# Tuning an antibody Fv against a Sinorhizobium OmpR/PhoB-type domain

The starting design is an antibody Fv modelled with both its heavy chain (HC) and its light chain (LC) against a largely helical surface. The target is an OmpR/PhoB-type domain-containing protein from Sinorhizobium, possibly just one domain of it.

Target: MRGCLTPAEIRVFDKLLASGPEGIAKVDLSIHLFGDLGTAESKMNRTAKLVSRIRQKLDRYGYHIQRNPPLKHGVYRLIPEAA

Starting Fv: VH: QVQLQESGPGLVAPSQSLSITCTVSGFSNTFQSENWVRQPPGKGLEWLGMISFSGILHYNSALKSRLSISKDNSKSQVFLKMNSLHTDDTARYYCAREDAGSFQYWGQGTTVTVSS VL: DIVLTQSPASLSASVGETVTITCRASGNIEDYLAWYQQKQGKSPQLLVYYASSLADGVPSRFSGSGSGTQYSLKINSLQPDDFGSYYCQHDGDSYTFGGGTKLEIK

Predicted structure:
């Protein structure tokens, strides 16, 4: 299946899943994924790239990623499609 | 300190199945994946597959049809099963814990010999 | 799939020399590359991650460098404990290892 998650994408999905309905700030997701690697801007850009790649794949897993929920700018969260 | 220990059968006949257990002890970061890597005698390292914190699987595409990875979080154990063994599957089998895309912690490995 | 090609496959050197081992990727891997040392009969040990960051406890005479498709591990002032095999590894669509470089005492 072309939409299979890669190891890096799985790390994003796992963290989003564990973050629950509160979601996770993009900055905190970047720290989870990369720690002290690279610059802050580089990590944020790579995080955005990974999130973008996953969006195309998540409909087959029954989820989508909400960006910037109401009153939560800069936050990502997983939304189950059956919810 | 995180420690990983593999336990396997040692000697297995061709066409049979291989089962290896990795037991994880010490402090655990719950967002890291558990991985299987093998090394045939005198040869290089080959990644076999992984199971993520939430249970998502990813396998080496060349071996996917023969591999099954699972875990039991209550026992801190990860399992590897490989079917339809051939003598080329003779190797030292490692479990390894990934952190940020590299393998920080390795078990000492267990040797599996596939021979008649 | 990314293929990693290490060179040389084997290398003989003396204590005190400086050596460089290379890892070439079949496509841009954006610094998602790690280096491991494996001494005879032992498990691999992480030396370098994200192309150039040293893992905890690794002596500063080890250094990683490179970008894009070309990466190197440099070992300054070789010590007796440095002989063994070295592997590069990429974190991409799957985890892949290079074929290895065996570093032998001359």

Numbering runs sequentially along each chain and follows no antibody scheme. Every structure and change in binding here is a prediction, and nothing is measured.

On the HC side, CDR-H2 covers target P7, I10 and F13 and hydrogen-bonds to target D14, while CDR-H1 rests against target K15, A18 and H32. Both chains converge on target R11, through HC E98, LC D91 and LC Y95. The LC also covers target F34 and L37 and reaches the basic target residues R46 and K49. Each candidate is built on and compared with the working design, meaning the best one so far.

## CDR-H3 and CDR-L1 facing basic residues

Versus the working design, HC E98I with LC E30Y is predicted to bind far worse. Beforehand, HC E98 forms a salt bridge with target R11, and LC E30 forms one with target K49. Neither replacement carries a charge, and the candidate cannot be placed reliably on the target. Lost charge pairing is a likely cause, though the damage cannot be assigned to either swap alone.

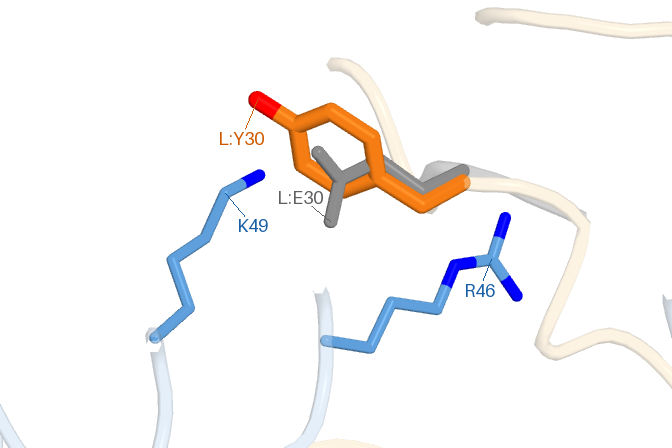
LC E30Y, laid onto the earlier pose near target R46 and K49, with the old side chain in gray, the new one in orange and target residues in blue. Here and below, any dashes link polar atoms that lie close in one sampled model; only those that persist from model to model count as bonds in the text.

Predicted binding with LC Y32R worsens sharply. The tyrosine lies against target F34 and R46, whereas the arginine version has no trustworthy pose. Putting a positive charge beside target R46 plausibly turns a favorable contact into a repulsive one.

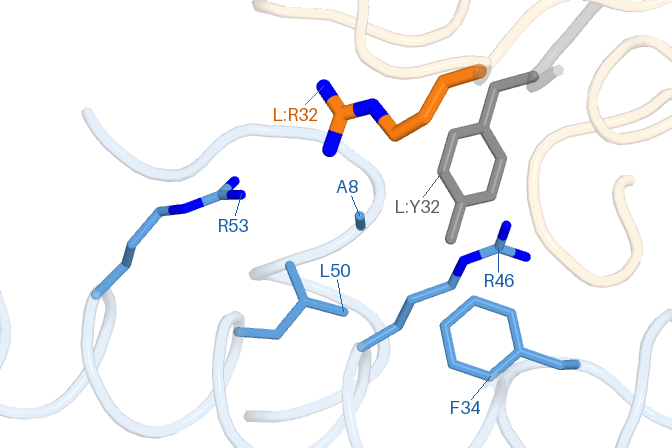
LC Y32R with target A8, F34, R46, L50 and R53.

## Around CDR-H2 and CDR-H1

The computed change in binding for HC M50W is a large decrease. This CDR-H2 methionine touches target P7 and I10, and with tryptophan there is no dependable model of the complex. A rigid double ring may simply not fit where a slim, flexible chain does.

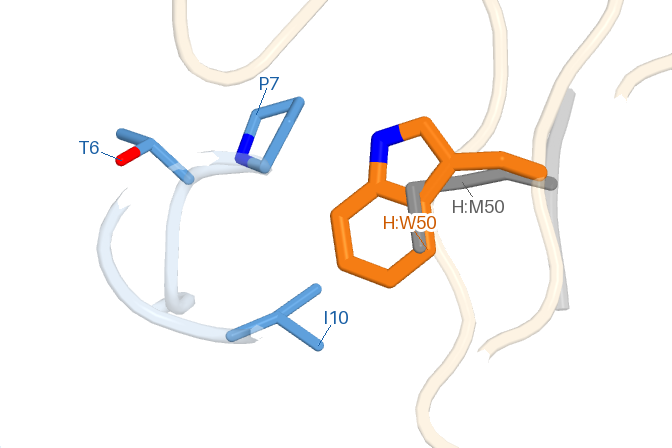
HC M50W, superimposed on the earlier pose, with target T6, P7 and I10.

Compared with the working design, HC F53R is expected to bind much more weakly. HC F53 hydrogen-bonds to target D14 through its backbone, which arginine could also do, yet no convincing pose emerges. The contacts do not explain this. A nearby acid is evidently not reason enough to add a positive charge.

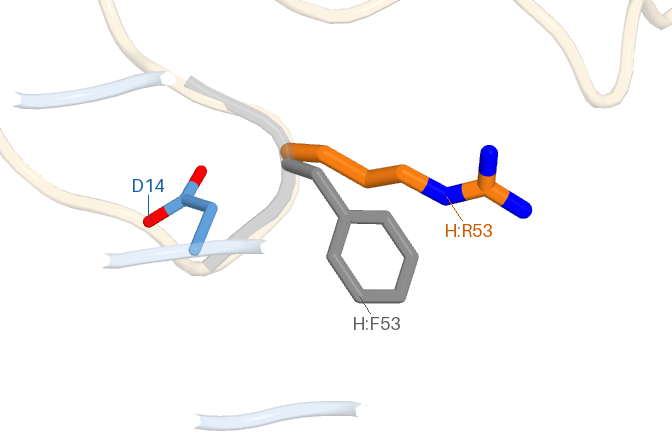
HC F53R beside target D14.

Modelled binding with HC M50I falls steeply. The complex is too uncertain to show what replaces the methionine's contacts with target P7 and I10. Isoleucine is hydrophobic and similar in size, so bulk alone cannot account for both swaps at this position. My reading is that the site suits an unbranched, flexible side chain.

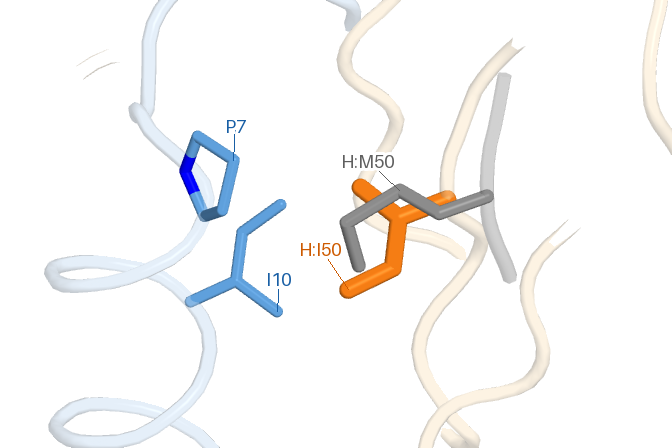
HC M50I with target P7 and I10.

For HC F31S with LC S53E, the prediction is a large drop in binding. HC F31 lays its ring across target K15, A18 and H32, while LC S53 in CDR-L2 only grazes target L37. The candidate has no reliable placement. Serine gives up hydrophobic surface and glutamate brings a charge near a leucine, so either could be responsible. The starting Fv remains the working design.

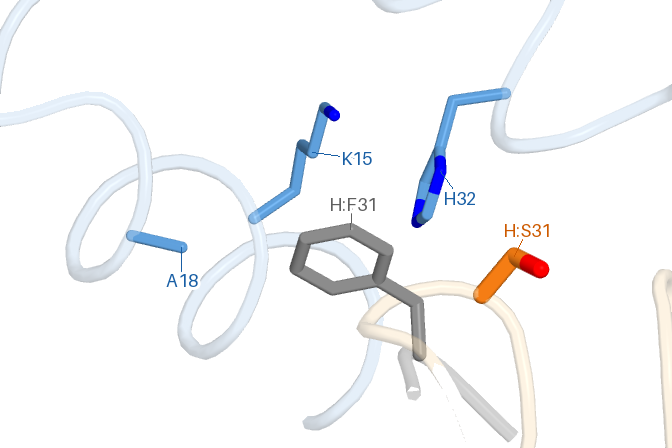
HC F31S with target K15, A18 and H32.

## The light-chain loops

Versus the working design, LC Y32D is predicted to bind about equally well. The ring's contacts with target F34 and R46 give way to a salt bridge with that same arginine, and LC D93 loses touch with target T6. Charge pairing seems to offset the lost packing, which fits the idea that arginine is repelled here. With no gain, the tyrosine stays.

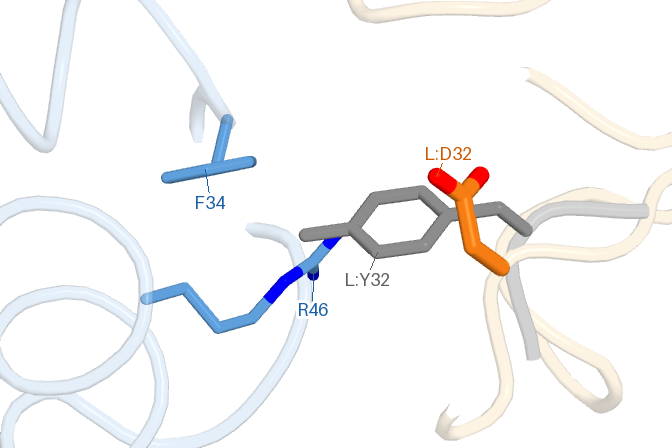
LC Y32D with target F34 and R46.

Computed binding with LC Y50L/S94D worsens greatly. LC Y50 in CDR-L2 leans on target L37 and R46 and hydrogen-bonds to the latter, while LC S94 in CDR-L3 just brushes target P7. No credible pose is available after the swaps. Leucine's side chain cannot hydrogen-bond, and aspartate may be unwelcome near a nonpolar proline, but these effects cannot be separated.

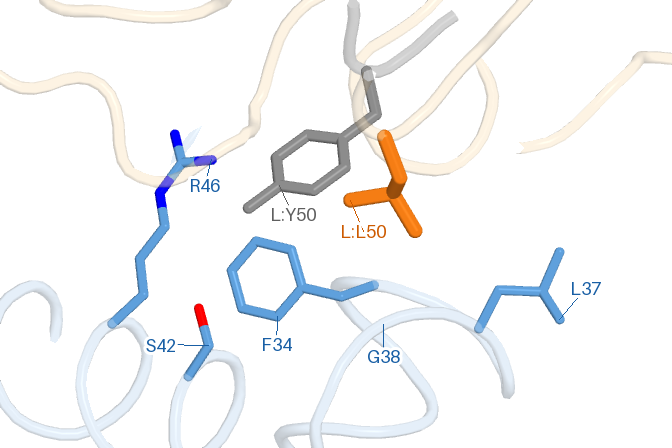
LC Y50L with target F34, L37, G38, S42 and R46.

The predicted change for LC Y50R/G92Y is an increase in binding, and this candidate becomes the working design. In place of the tyrosine's contacts, LC R50 hydrogen-bonds to the backbone of target F34 and L37 and rests against target F34. Arginine is a long hydrogen-bond donor, well suited to reaching backbone carbonyls. LC Y92 only skims target T6 and P7, as the glycine does, and now also target R53.

The surrounding contacts shift too. HC A100 meets target F34, LC E30 pairs with target R53, and LC D31 pairs with target R46. Meanwhile HC M50 leaves target P7, HC H58 loses its hydrogen bond to the target L5 backbone, and LC D93 leaves target T6. The arginine has the more visible role, but the credit belongs to the pair.

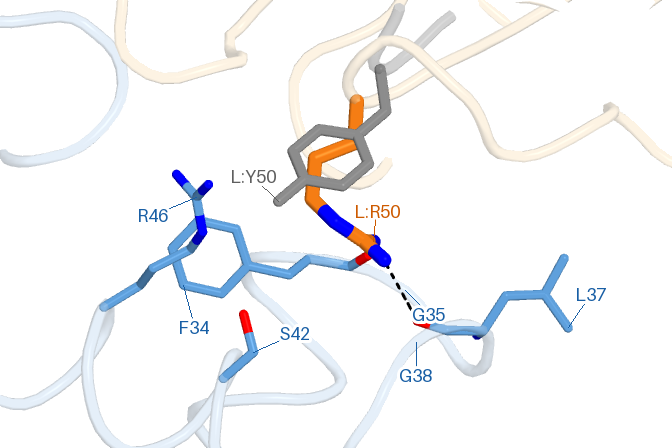
LC Y50R with target F34, G35, L37, G38, S42 and R46.

Against the updated working design, LC L54T/Y92F is expected to bind about the same. Before and after, LC position 54 has only glancing contact with target L37, as does LC position 92 with target T6, P7 and R53. Both look peripheral, and the tyrosine hydroxyl seems dispensable. Neither swap is kept.

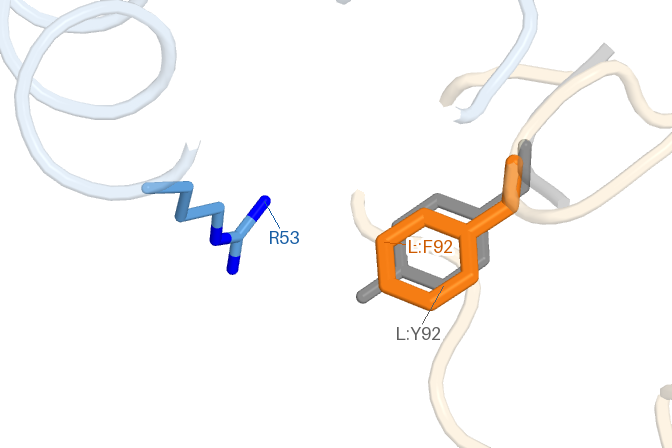
LC Y92F near target R53.

## Back to CDR-H2

Predicted binding with HC S54D deteriorates badly. The serine hydrogen-bonds to target D14 through both backbone and side chain, and the aspartate version finds no reliable pose. The likely problem is that a hydroxyl donor becomes a carboxylate facing another carboxylate. Serine stays.

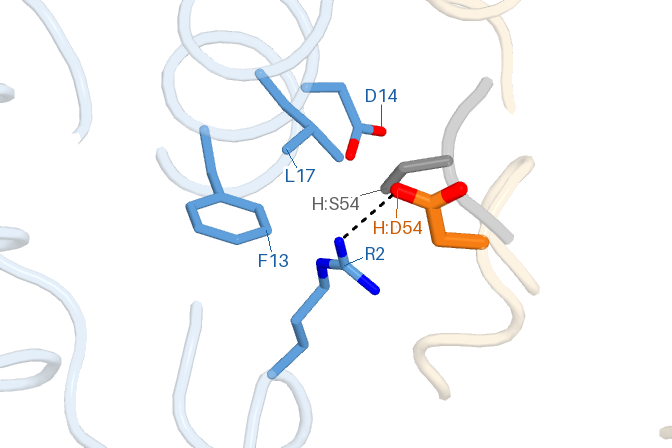
HC S54D with target R2, F13, D14 and L17.

For HC H58L, the computed change is an increase in binding, so the swap is carried forward. In the working design, the histidine has already lost its bond to target L5 and simply sits against target P7. Leucine keeps that contact and also reaches target I10. A nonpolar side chain probably suits this hydrophobic patch better than a polar ring with no hydrogen bond to the target.

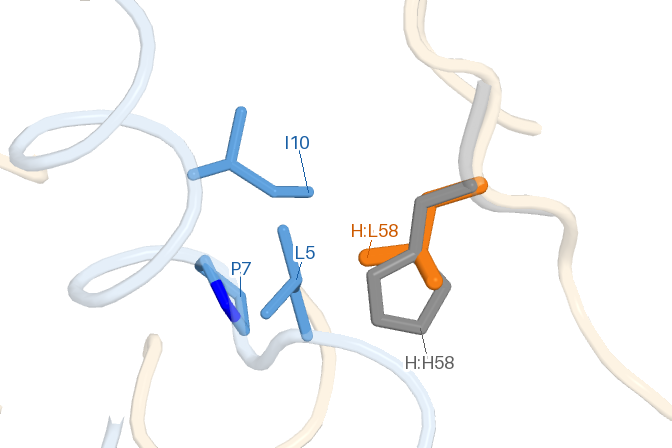
HC H58L with target L5, P7 and I10.

## The third and first loops of each chain

Versus the working design, HC G101S with LC D31Y is predicted to bind equally well. Where the CDR-H3 glycine hardly reaches target R11, serine hydrogen-bonds to it and to the target L33 backbone. The CDR-L1 swap removes a salt bridge with target R46, and the tyrosine finds no lasting partner.

Elsewhere, the HC N29 backbone bonds to target H32, and HC S52 and S54 engage target D14 further. However, HC L58 slips off target P7, LC Y32 leaves target F34, and the LC E30 backbone loses a bond to target R46. Gains and losses appear to cancel, and neither swap is adopted.

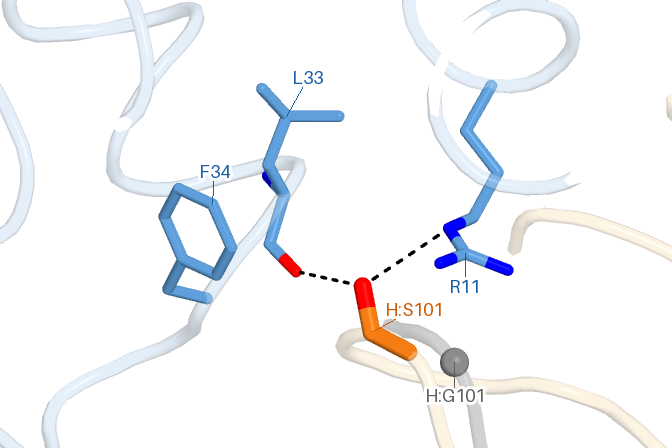
HC G101S with target R11, L33 and F34.

Modelled binding with LC Y95A worsens. This CDR-L3 tyrosine sets its ring against target P7 and hydrogen-bonds to target R11. Alanine makes no persistent contact, and LC S53 also loses its contact with target L37. The position seems to need the tyrosine's reach, so it is retained.

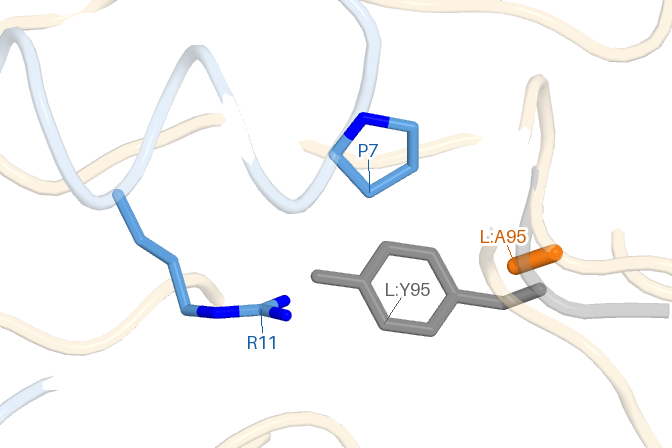
LC Y95A with target P7 and R11.

The predicted effect of HC F31I is an increase in binding, and the swap is kept. In the working design, the phenylalanine touches target K15 and A18, whereas isoleucine nestles against target D14, A18 and H32. The salt bridge between LC D31 and target R46 is lost along the way. A compact hydrophobic side chain may fit this spot better than a flat ring. That is compatible with the earlier serine result, although that candidate also carries an LC swap.

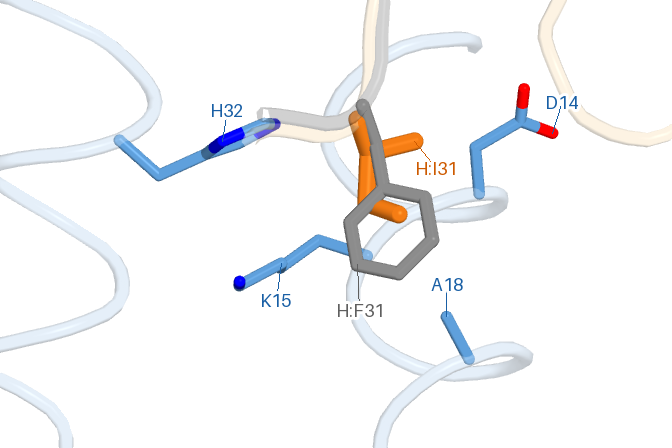
HC F31I with target D14, K15, A18 and H32.

## The interface as a whole

The best design overall combines HC F31I/H58L with LC Y50R/G92Y. It is predicted to bind far better than the starting Fv, and its interface is modelled with confidence.

Final Fv: VH: QVQLQESGPGLVAPSQSLSITCTVSGFSNTIQSENWVRQPPGKGLEWLGMISFSGILLYNSALKSRLSISKDNSKSQVFLKMNSLHTDDTARYYCAREDAGSFQYWGQGTTVTVSS VL: DIVLTQSPASLSASVGETVTITCRASGNIEDYLAWYQQKQGKSPQLLVYRASSLADGVPSRFSGSGSGTQYSLKINSLQPDDFGSYYCQHDYDSYTFGGGTKLEIK

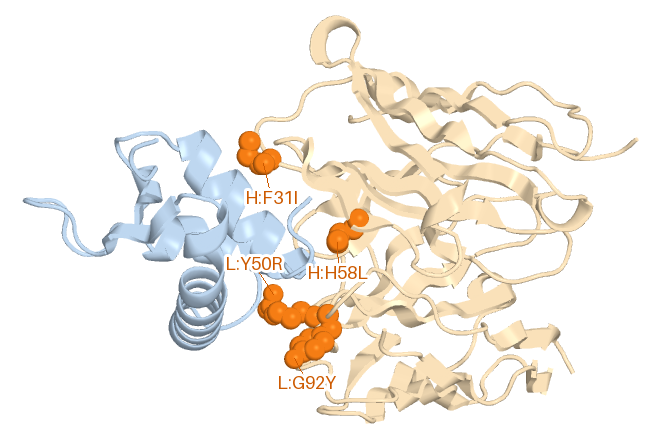
The whole final complex, with the target in pale blue, the Fv in pale orange and the side chains that differ from the start as orange spheres.

The predictions favor a binder that keeps target R11 and D14 well partnered. For target R11, that means acids at HC 98 and LC 91 and a tyrosine at LC 95, although the case for the acids rests mainly on their contacts. For target D14, it means small, neutral hydrogen-bond donors at HC 52 and 54, supported by the CDR-H2 backbone.

Around these, the models prefer aliphatic side chains of a particular shape. Methionine at HC 50, isoleucine at HC 56 and leucine at HC 58 cover target P7, I10 and F13, and isoleucine at HC 31 meets target A18 and H32. The favored LC has an acid at position 30 facing target K49 and R53, and tyrosine or aspartate at position 32. It also has arginine at position 50, tested only alongside tyrosine at 92, reaching the backbone of target F34 and L37.

The predictions argue against an acid at HC 54, arginine at LC 32 or HC 53, tryptophan or isoleucine at HC 50, trimming LC Y95, and removing the HC 98 and LC 30 acids together.